# An antibody Fv against an archaeal AsnC/Lrp ligand-binding domain protein

Target sequence: MAKAYLEIDVIAGKEKEVRDALMEINGVKSANLISGQHDVLAVVKGESYEAISESVLGEIGMVKGIKKTTTNFVFD

Starting Fv sequence (VH and VL): VH: EVQLVESGGGLVQPGGSLRLSCAASGFTFSTGWMHWVRQAPGKGLEWVASILIVIDSTSYADSVKGRFTISADTSKNTAYLQMNSLRAEDTAVYYCARTVKGYDDNDQSGPGILYWGQGTLVTVSS VL: DIQMTQSPSSLSASVGDRVTITCRASQSIYNYLAWYQQKPGKAPKLLIYSATSLQSGVPSRFSGSRSGTDFTLTISSLQPEDFATYYCQQNKLPGGRRTFGQGTKVEIK

The target was a transcription regulator AsnC/Lrp ligand binding domain-containing protein from unclassified Candidatus Altiarchaeales, or possibly one domain of it. Numbering is sequential along each chain; binder residues are marked VH or VL, and unmarked residues belong to the target.

The site was largely helical and rich in acidic side chains. The first two VH loops lay against Glu17, Asp20, Ala21 and Glu24, while CDR-H3 reached the stretch from Met23 to Lys29. VL covered a second patch extending from Glu47 to Met62, and both chains met Asn26. All structures and affinity changes described here were computed, not measured.

## 1. VH Leu52 to Pro and VL Pro94 to Lys

With VH Leu52 changed to Pro and VL Pro94 to Lys, predicted affinity was far lower than for the starting Fv. The leucine had rested against Ala21 and Glu24, and the original proline against Glu59 and Met62. The variant could not be placed reliably on the target, so neither substitution could be singled out. The starting Fv remained the working design.

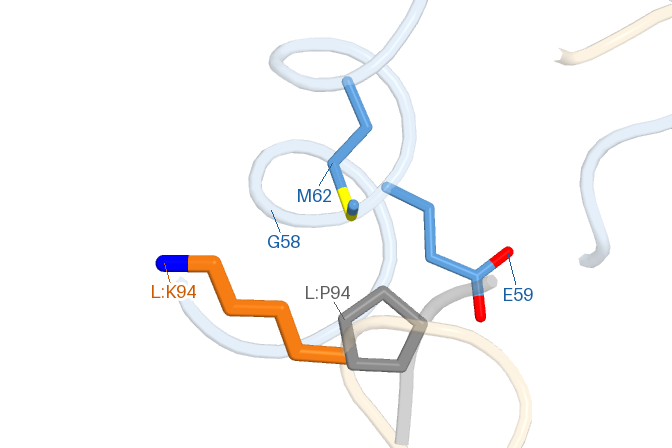
VL Pro94 to Lys is shown near Gly58, Glu59 and Met62, with the old side chain gray, the new one orange and target residues blue. These views use one predicted model apiece and draw its polar contacts as dashes; a bond that most other predictions lack is treated as absent in the text.

## 2. VH Pro111 to Leu

Changing VH Pro111 to Leu increased predicted affinity. Both residues at this CDR-H3 position lay against Asn26, but nearby VH Gln108 now also reached Met1. Removing the proline ring may have let the loop settle more closely while retaining a nonpolar side chain. The substitution was carried forward.

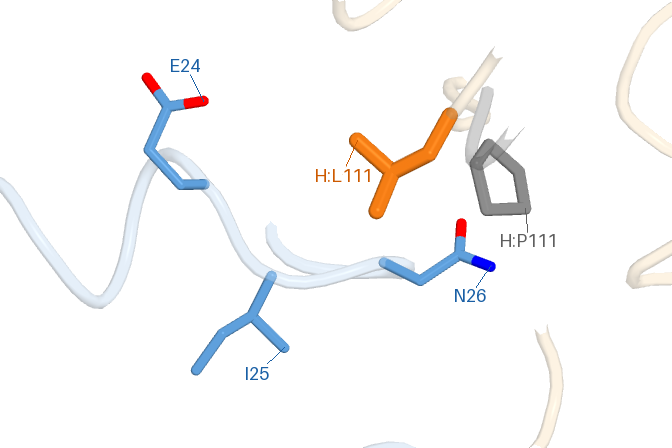
VH Pro111 to Leu is shown beside Glu24, Ile25 and Asn26.

## 3. VH Leu52 to Trp and VH Asp107 to Gln

The predicted effect of VH Leu52 to Trp with VH Asp107 to Gln was negative. The indole kept Ala21 and reached Ile25, Glu59 and Val63, but VH Trp33 lost its hold on Glu24 and VH Val54 left Asp20, suggesting crowding. The neutral glutamine replaced salt bridges to Lys29 and Lys45 with a backbone hydrogen bond to Lys29. Neither substitution was kept.

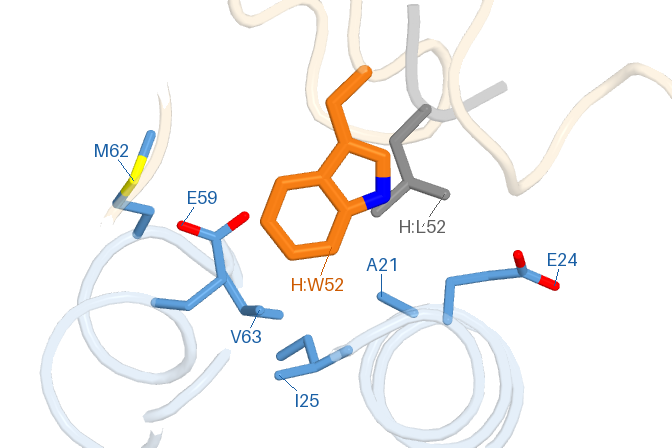
VH Leu52 to Trp is shown among Ala21, Glu24, Ile25, Glu59 and Val63.

## 4. VH Gln108 to Thr

VH Gln108 to Thr left predicted affinity about the same. The shorter side chain only grazed Met1, while VH Leu111 gained contact with Ile25, perhaps in compensation. The working design kept its glutamine.

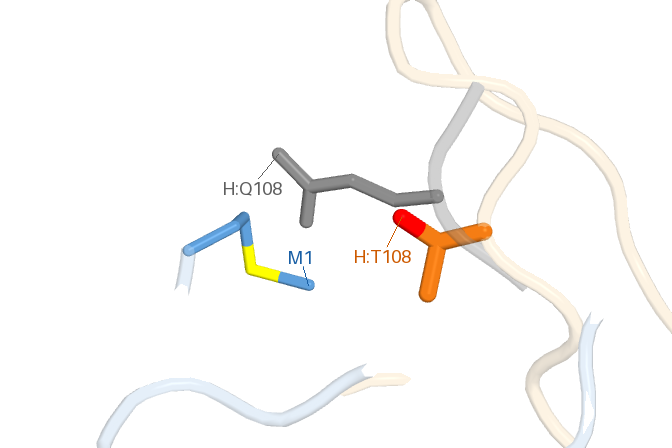
VH Gln108 to Thr is shown beside Met1.

## 5. VH Trp33 to Asn and VH Leu52 to Met

Predicted affinity decreased with VH Trp33 to Asn and VH Leu52 to Met. The tryptophan had covered Glu24 and hydrogen-bonded to its backbone, whereas asparagine scarcely reached it. Methionine retained Ala21 but not Glu24. Both substitutions thus withdrew from the same target residue, a plausible cause of the loss, and both were discarded.

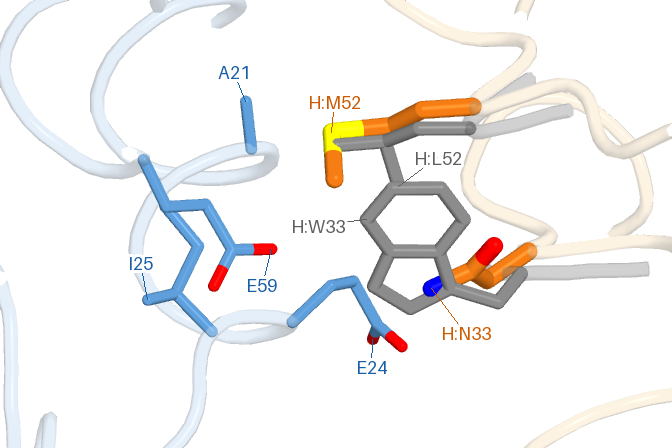
VH Leu52 to Met and VH Trp33 to Asn are shown with Ala21, Glu24, Ile25 and Glu59.

## 6. VH Asp107 to Gly

The predicted effect of VH Asp107 to Gly was roughly neutral. Glycine gave up the salt bridges to Lys29 and Lys45 and only brushed Lys29. Those ion pairs may have contributed little net energy, as is common when water competes for the charges. Aspartate stayed in the working design.

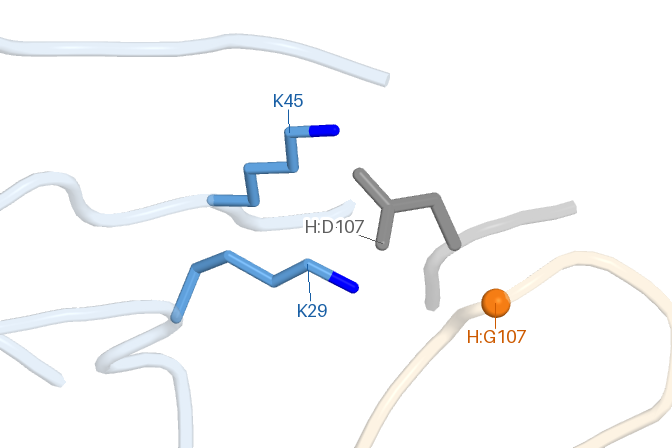
VH Asp107 to Gly is shown with Lys29 and Lys45.

## 7. VH Gln108 to Tyr

VH Gln108 to Tyr lowered predicted affinity. Instead of meeting Met1, the tyrosine lay against Glu24, hydrogen-bonded to it, and bonded through its backbone to Asn26. VL Leu93 also reached Asn26, but VH Leu52 lost Ala21. Accommodating the ring apparently required a rearrangement that cost more than the new bonds returned, and it was not adopted.

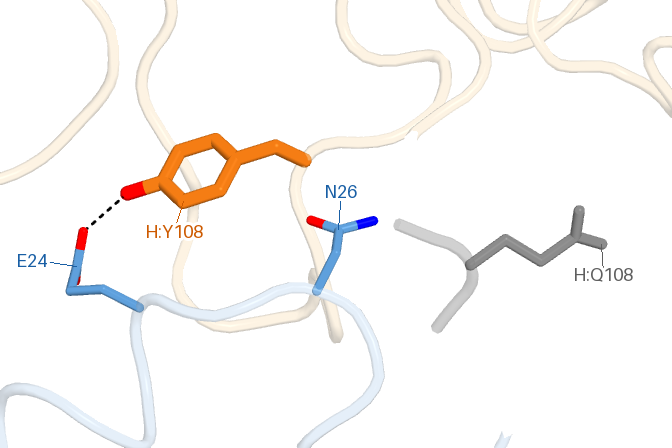
VH Gln108 to Tyr is shown near Glu24 and Asn26, with the old binder laid onto the new pose.

## 8. VL Tyr32 to Leu and VL Gly96 to Arg

Together, VL Tyr32 to Leu and VL Gly96 to Arg had a negative predicted effect. Leucine hardly touched Asn26 and Ser55, where the aromatic ring had rested, and arginine found no lasting partner despite the acidic surface. VH Ser109 and VH Gly110 gained hydrogen bonds to Asn26, but VL Gly95 lost its backbone bond to Glu59 and VH Trp33 its packing against Glu24. The pair was set aside.

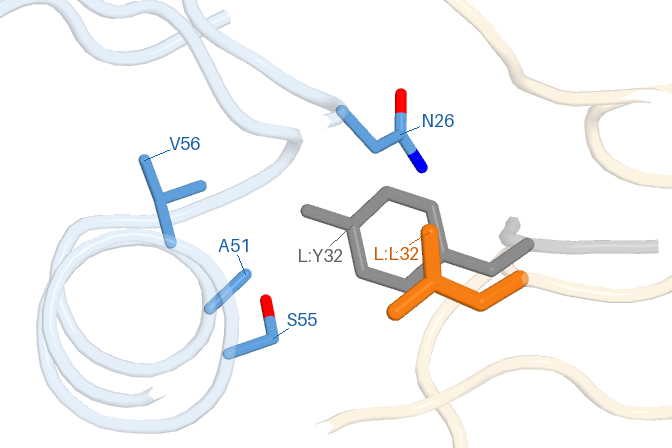
VL Tyr32 to Leu is shown with Asn26, Ala51, Ser55 and Val56.

## 9. VL Tyr30 to Lys

VL Tyr30 to Lys decreased predicted affinity sharply. This CDR-L1 tyrosine had spanned Glu47, Glu50, Ala51 and Glu54, hydrogen-bonding to the last; the lysine variant had no dependable binding geometry. Although a positive charge might seem suited to these glutamates, the patch apparently depended on the broad ring and its hydroxyl. Tyrosine was retained.

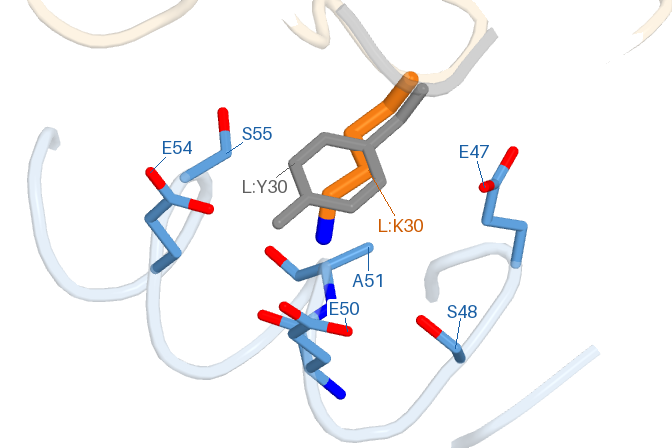
VL Tyr30 to Lys is shown near Glu47, Glu50, Ala51 and Glu54, with the variant laid onto the earlier design's pose.

## 10. VH Gly32 to Lys and VL Gly95 to Pro

Predicted affinity was lower after VH Gly32 to Lys and VL Gly95 to Pro. The lysine formed a salt bridge with Glu24, and hydrogen bonds appeared elsewhere to Asn26 and Lys29. Proline, which has no amide hydrogen, touched Met62 but lost the glycine's backbone bond to Glu59. VH Trp33 also rearranged its bonding to Glu24, and VL Tyr30 left Glu50. The losses seemingly outweighed the gains, and the working design stood.

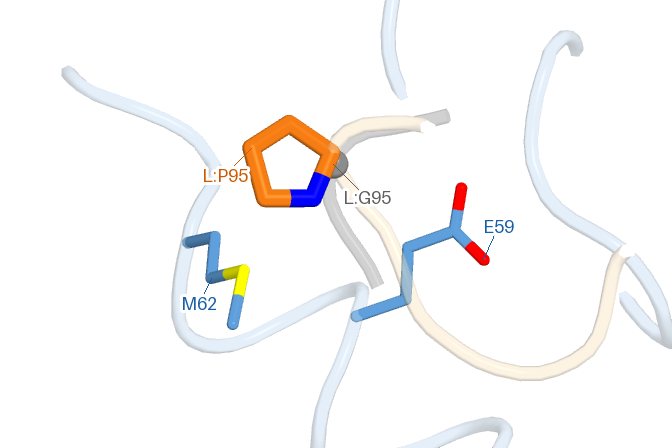
VL Gly95 to Pro is shown beside Glu59 and Met62.

## 11. VH Ser57 to Thr and VH Gln108 to Val

VH Ser57 to Thr with VH Gln108 to Val gave higher predicted affinity. Where serine had made no persistent contact, threonine hydrogen-bonded to the backbone of Met62. Valine kept Met1 and added Lys45. The VH Asp56 backbone also bonded to Lys64, and VH Ser109 and VH Gly110 to Asn26. Both new residues are β-branched and may have steadied their loops, though their shares could not be separated. Both entered the working design.

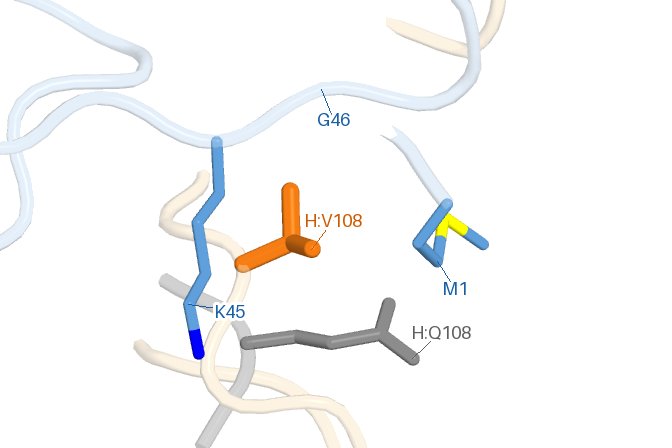
VH Gln108 to Val is shown with Met1, Lys45 and Gly46.

## 12. VH Asp56 to Ser and VL Gly96 to Asn

The combination of VH Asp56 to Ser and VL Gly96 to Asn decreased predicted affinity. Serine lost the backbone bond to Lys64. Asparagine, like glycine, merely skirted Glu59, but its neighbours shifted: VL Leu93 met Glu59 while VL Pro94 and VL Gly95 lost it. As in trial 8, replacing VL Gly96 may have disturbed the CDR-L3 turn. Neither substitution was retained.

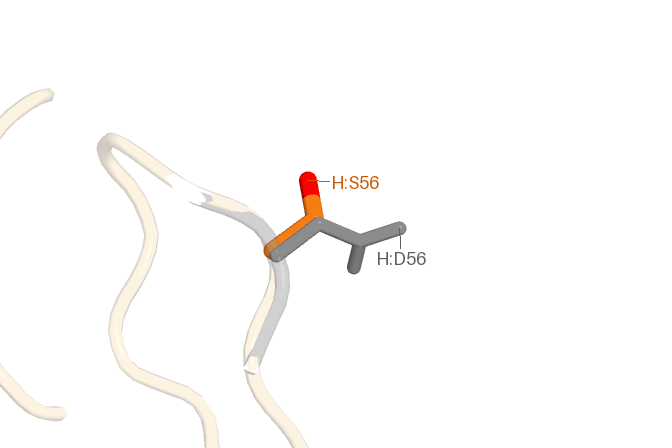
VH Asp56 to Ser is shown with no target residue close enough to be drawn.

## 13. VH Gly110 to Gln and VL Leu93 to Gly

For VH Gly110 to Gln with VL Leu93 to Gly, the predicted effect was positive. Glutamine preserved the backbone bond to Asn26, lay against that residue and added a hydrogen bond to the Glu24 backbone. Removing the leucine sacrificed only a marginal contact with Glu59. Meanwhile VH Val108 moved from Met1 to Val28 and Lys29, VH Asp107 released Lys29, and VL Tyr30 reached Ser55. Either substitution could have supplied the gain, and both were carried forward.

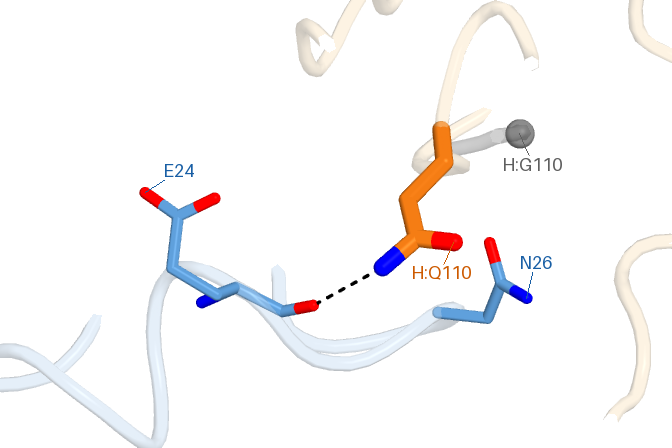
VH Gly110 to Gln is shown beside Glu24 and Asn26.

## 14. VH Asp104 to Met and VH Val108 to Leu

Predicted affinity was much lower with VH Asp104 to Met and VH Val108 to Leu. Neither aspartate nor methionine held the target steadily. Valine, however, had fitted against Gly27, Val28 and Lys29, with a main-chain hydrogen bond to Gly27, whereas leucine only skimmed Met23 and Lys29. VH Asp107 regained contact with Lys29, but VH Gln110 lost its bond to Glu24. One or both substitutions probably reshaped CDR-H3, and the pair was dropped.

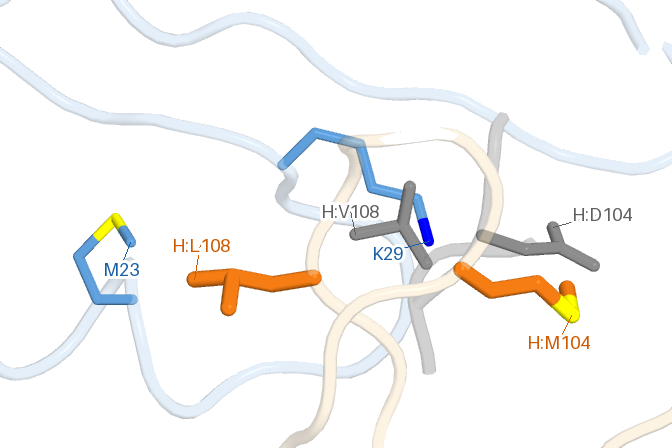
VH Val108 to Leu and VH Asp104 to Met are shown near Met23 and Lys29, with the old binder laid onto the new pose.

## 15. VH Gly102 to Leu

Predicted affinity increased on changing VH Gly102 to Leu. Neither residue made a stable target contact. Further along the loop, VH Asp107 formed salt bridges with Lys29 and Lys45, and VH Val108 shifted from Val28 and Lys29 to Lys45; VH Lys101 lost a bond to the Ile25 backbone. These exchanges did not clearly explain the gain, though leucine may have restricted the loop's flexibility. It joined the working design.

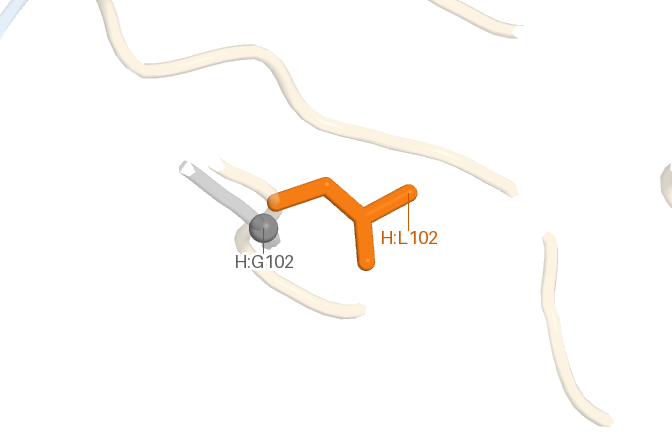
VH Gly102 to Leu is shown with no target residue near enough to appear.

## 16. VH Gly32 to Pro and VH Asp107 to Pro

VH Gly32 to Pro and VH Asp107 to Pro had a strongly negative predicted effect. The first position remained at the fringe of Glu24, while the second traded its salt bridges for contact with Met1. VH Leu52 lost Ala21, VH Ile55 lost Glu17 and VH Asn106 lost Met1, although VH Lys101 regained Ile25 and VH Leu111 settled against Asn26. Since glycine had earlier replaced the aspartate harmlessly, backbone strain seemed a likelier cause than lost charge. Neither proline was kept.

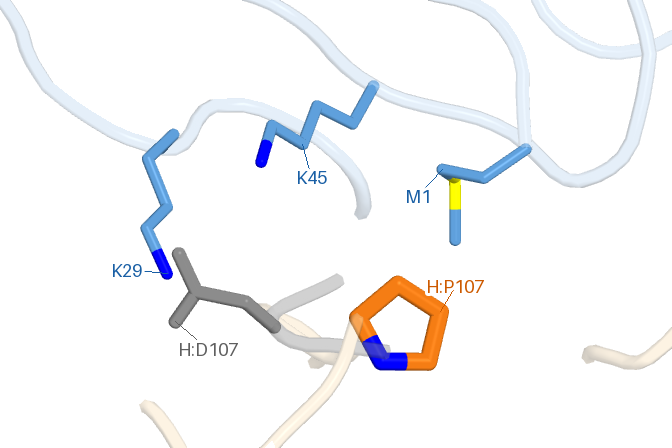
VH Asp107 to Pro is shown with Met1, Lys29 and Lys45.

## 17. VH Trp33 to Arg

With VH Trp33 to Arg, predicted affinity was essentially unchanged. Arginine lost the hydrogen bond to the Glu24 backbone and made only glancing contact there. The tryptophan therefore appeared replaceable, a caution against blaming its removal alone for trial 5. The working design was left as it was.

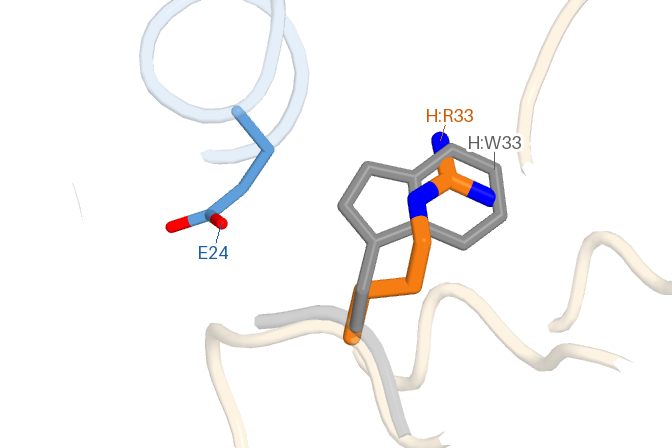
VH Trp33 to Arg is shown beside Glu24.

## The final design and the target's preferences

The best design emerged from trial 15, with far higher predicted affinity than the starting Fv and a confidently modelled interface. In VH it carried Ser57 to Thr, Gly102 to Leu, Gln108 to Val, Gly110 to Gln and Pro111 to Leu; in VL, Leu93 to Gly.

Final sequence: VH: EVQLVESGGGLVQPGGSLRLSCAASGFTFSTGWMHWVRQAPGKGLEWVASILIVIDTTSYADSVKGRFTISADTSKNTAYLQMNSLRAEDTAVYYCARTVKLYDDNDVSQLGILYWGQGTLVTVSS VL: DIQMTQSPSSLSASVGDRVTITCRASQSIYNYLAWYQQKPGKAPKLLIYSATSLQSGVPSRFSGSRSGTDFTLTISSLQPEDFATYYCQQNKGPGGRRTFGQGTKVEIK

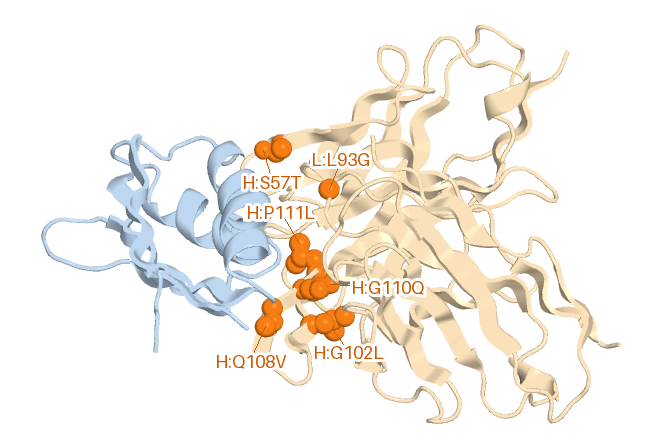
The final complex is shown with the target pale blue, the binder pale orange and the side chains that differ from the start as orange spheres.

The predictions favored close packing and backbone hydrogen bonds over added positive charge, despite the acidic site. The clearest requirement was VL Tyr30, spread across the surface from Glu47 to Ser55. Around it, VL Arg66 and VL Lys92 paired with Glu47 and Glu54, though neither was varied. Paired substitutions also suggested keeping an aromatic VL Tyr32 against Asn26, and VL Gly95 and VL Gly96 in the turn that bonded to Glu59.

In VH, the favored design placed the aliphatic VH Leu52, VH Val54 and VH Ile55 around Ala21, while VH Lys101 bonded to the backbone of Met23 and Val28. Every gain involved CDR-H3, which ended with compact VH Val108 against Met1 and Lys45, nonpolar VH Leu111 against Glu24 and Ile25, and VH Leu102 apparently acting indirectly. VH Trp33 and VH Asp107 each tolerated a replacement. The predictions disfavored lysine at VL position 30 and a bulky ring at VH position 108. On the less direct evidence of paired substitutions, they also argued against replacing VH Leu52 or introducing proline into the contact loops.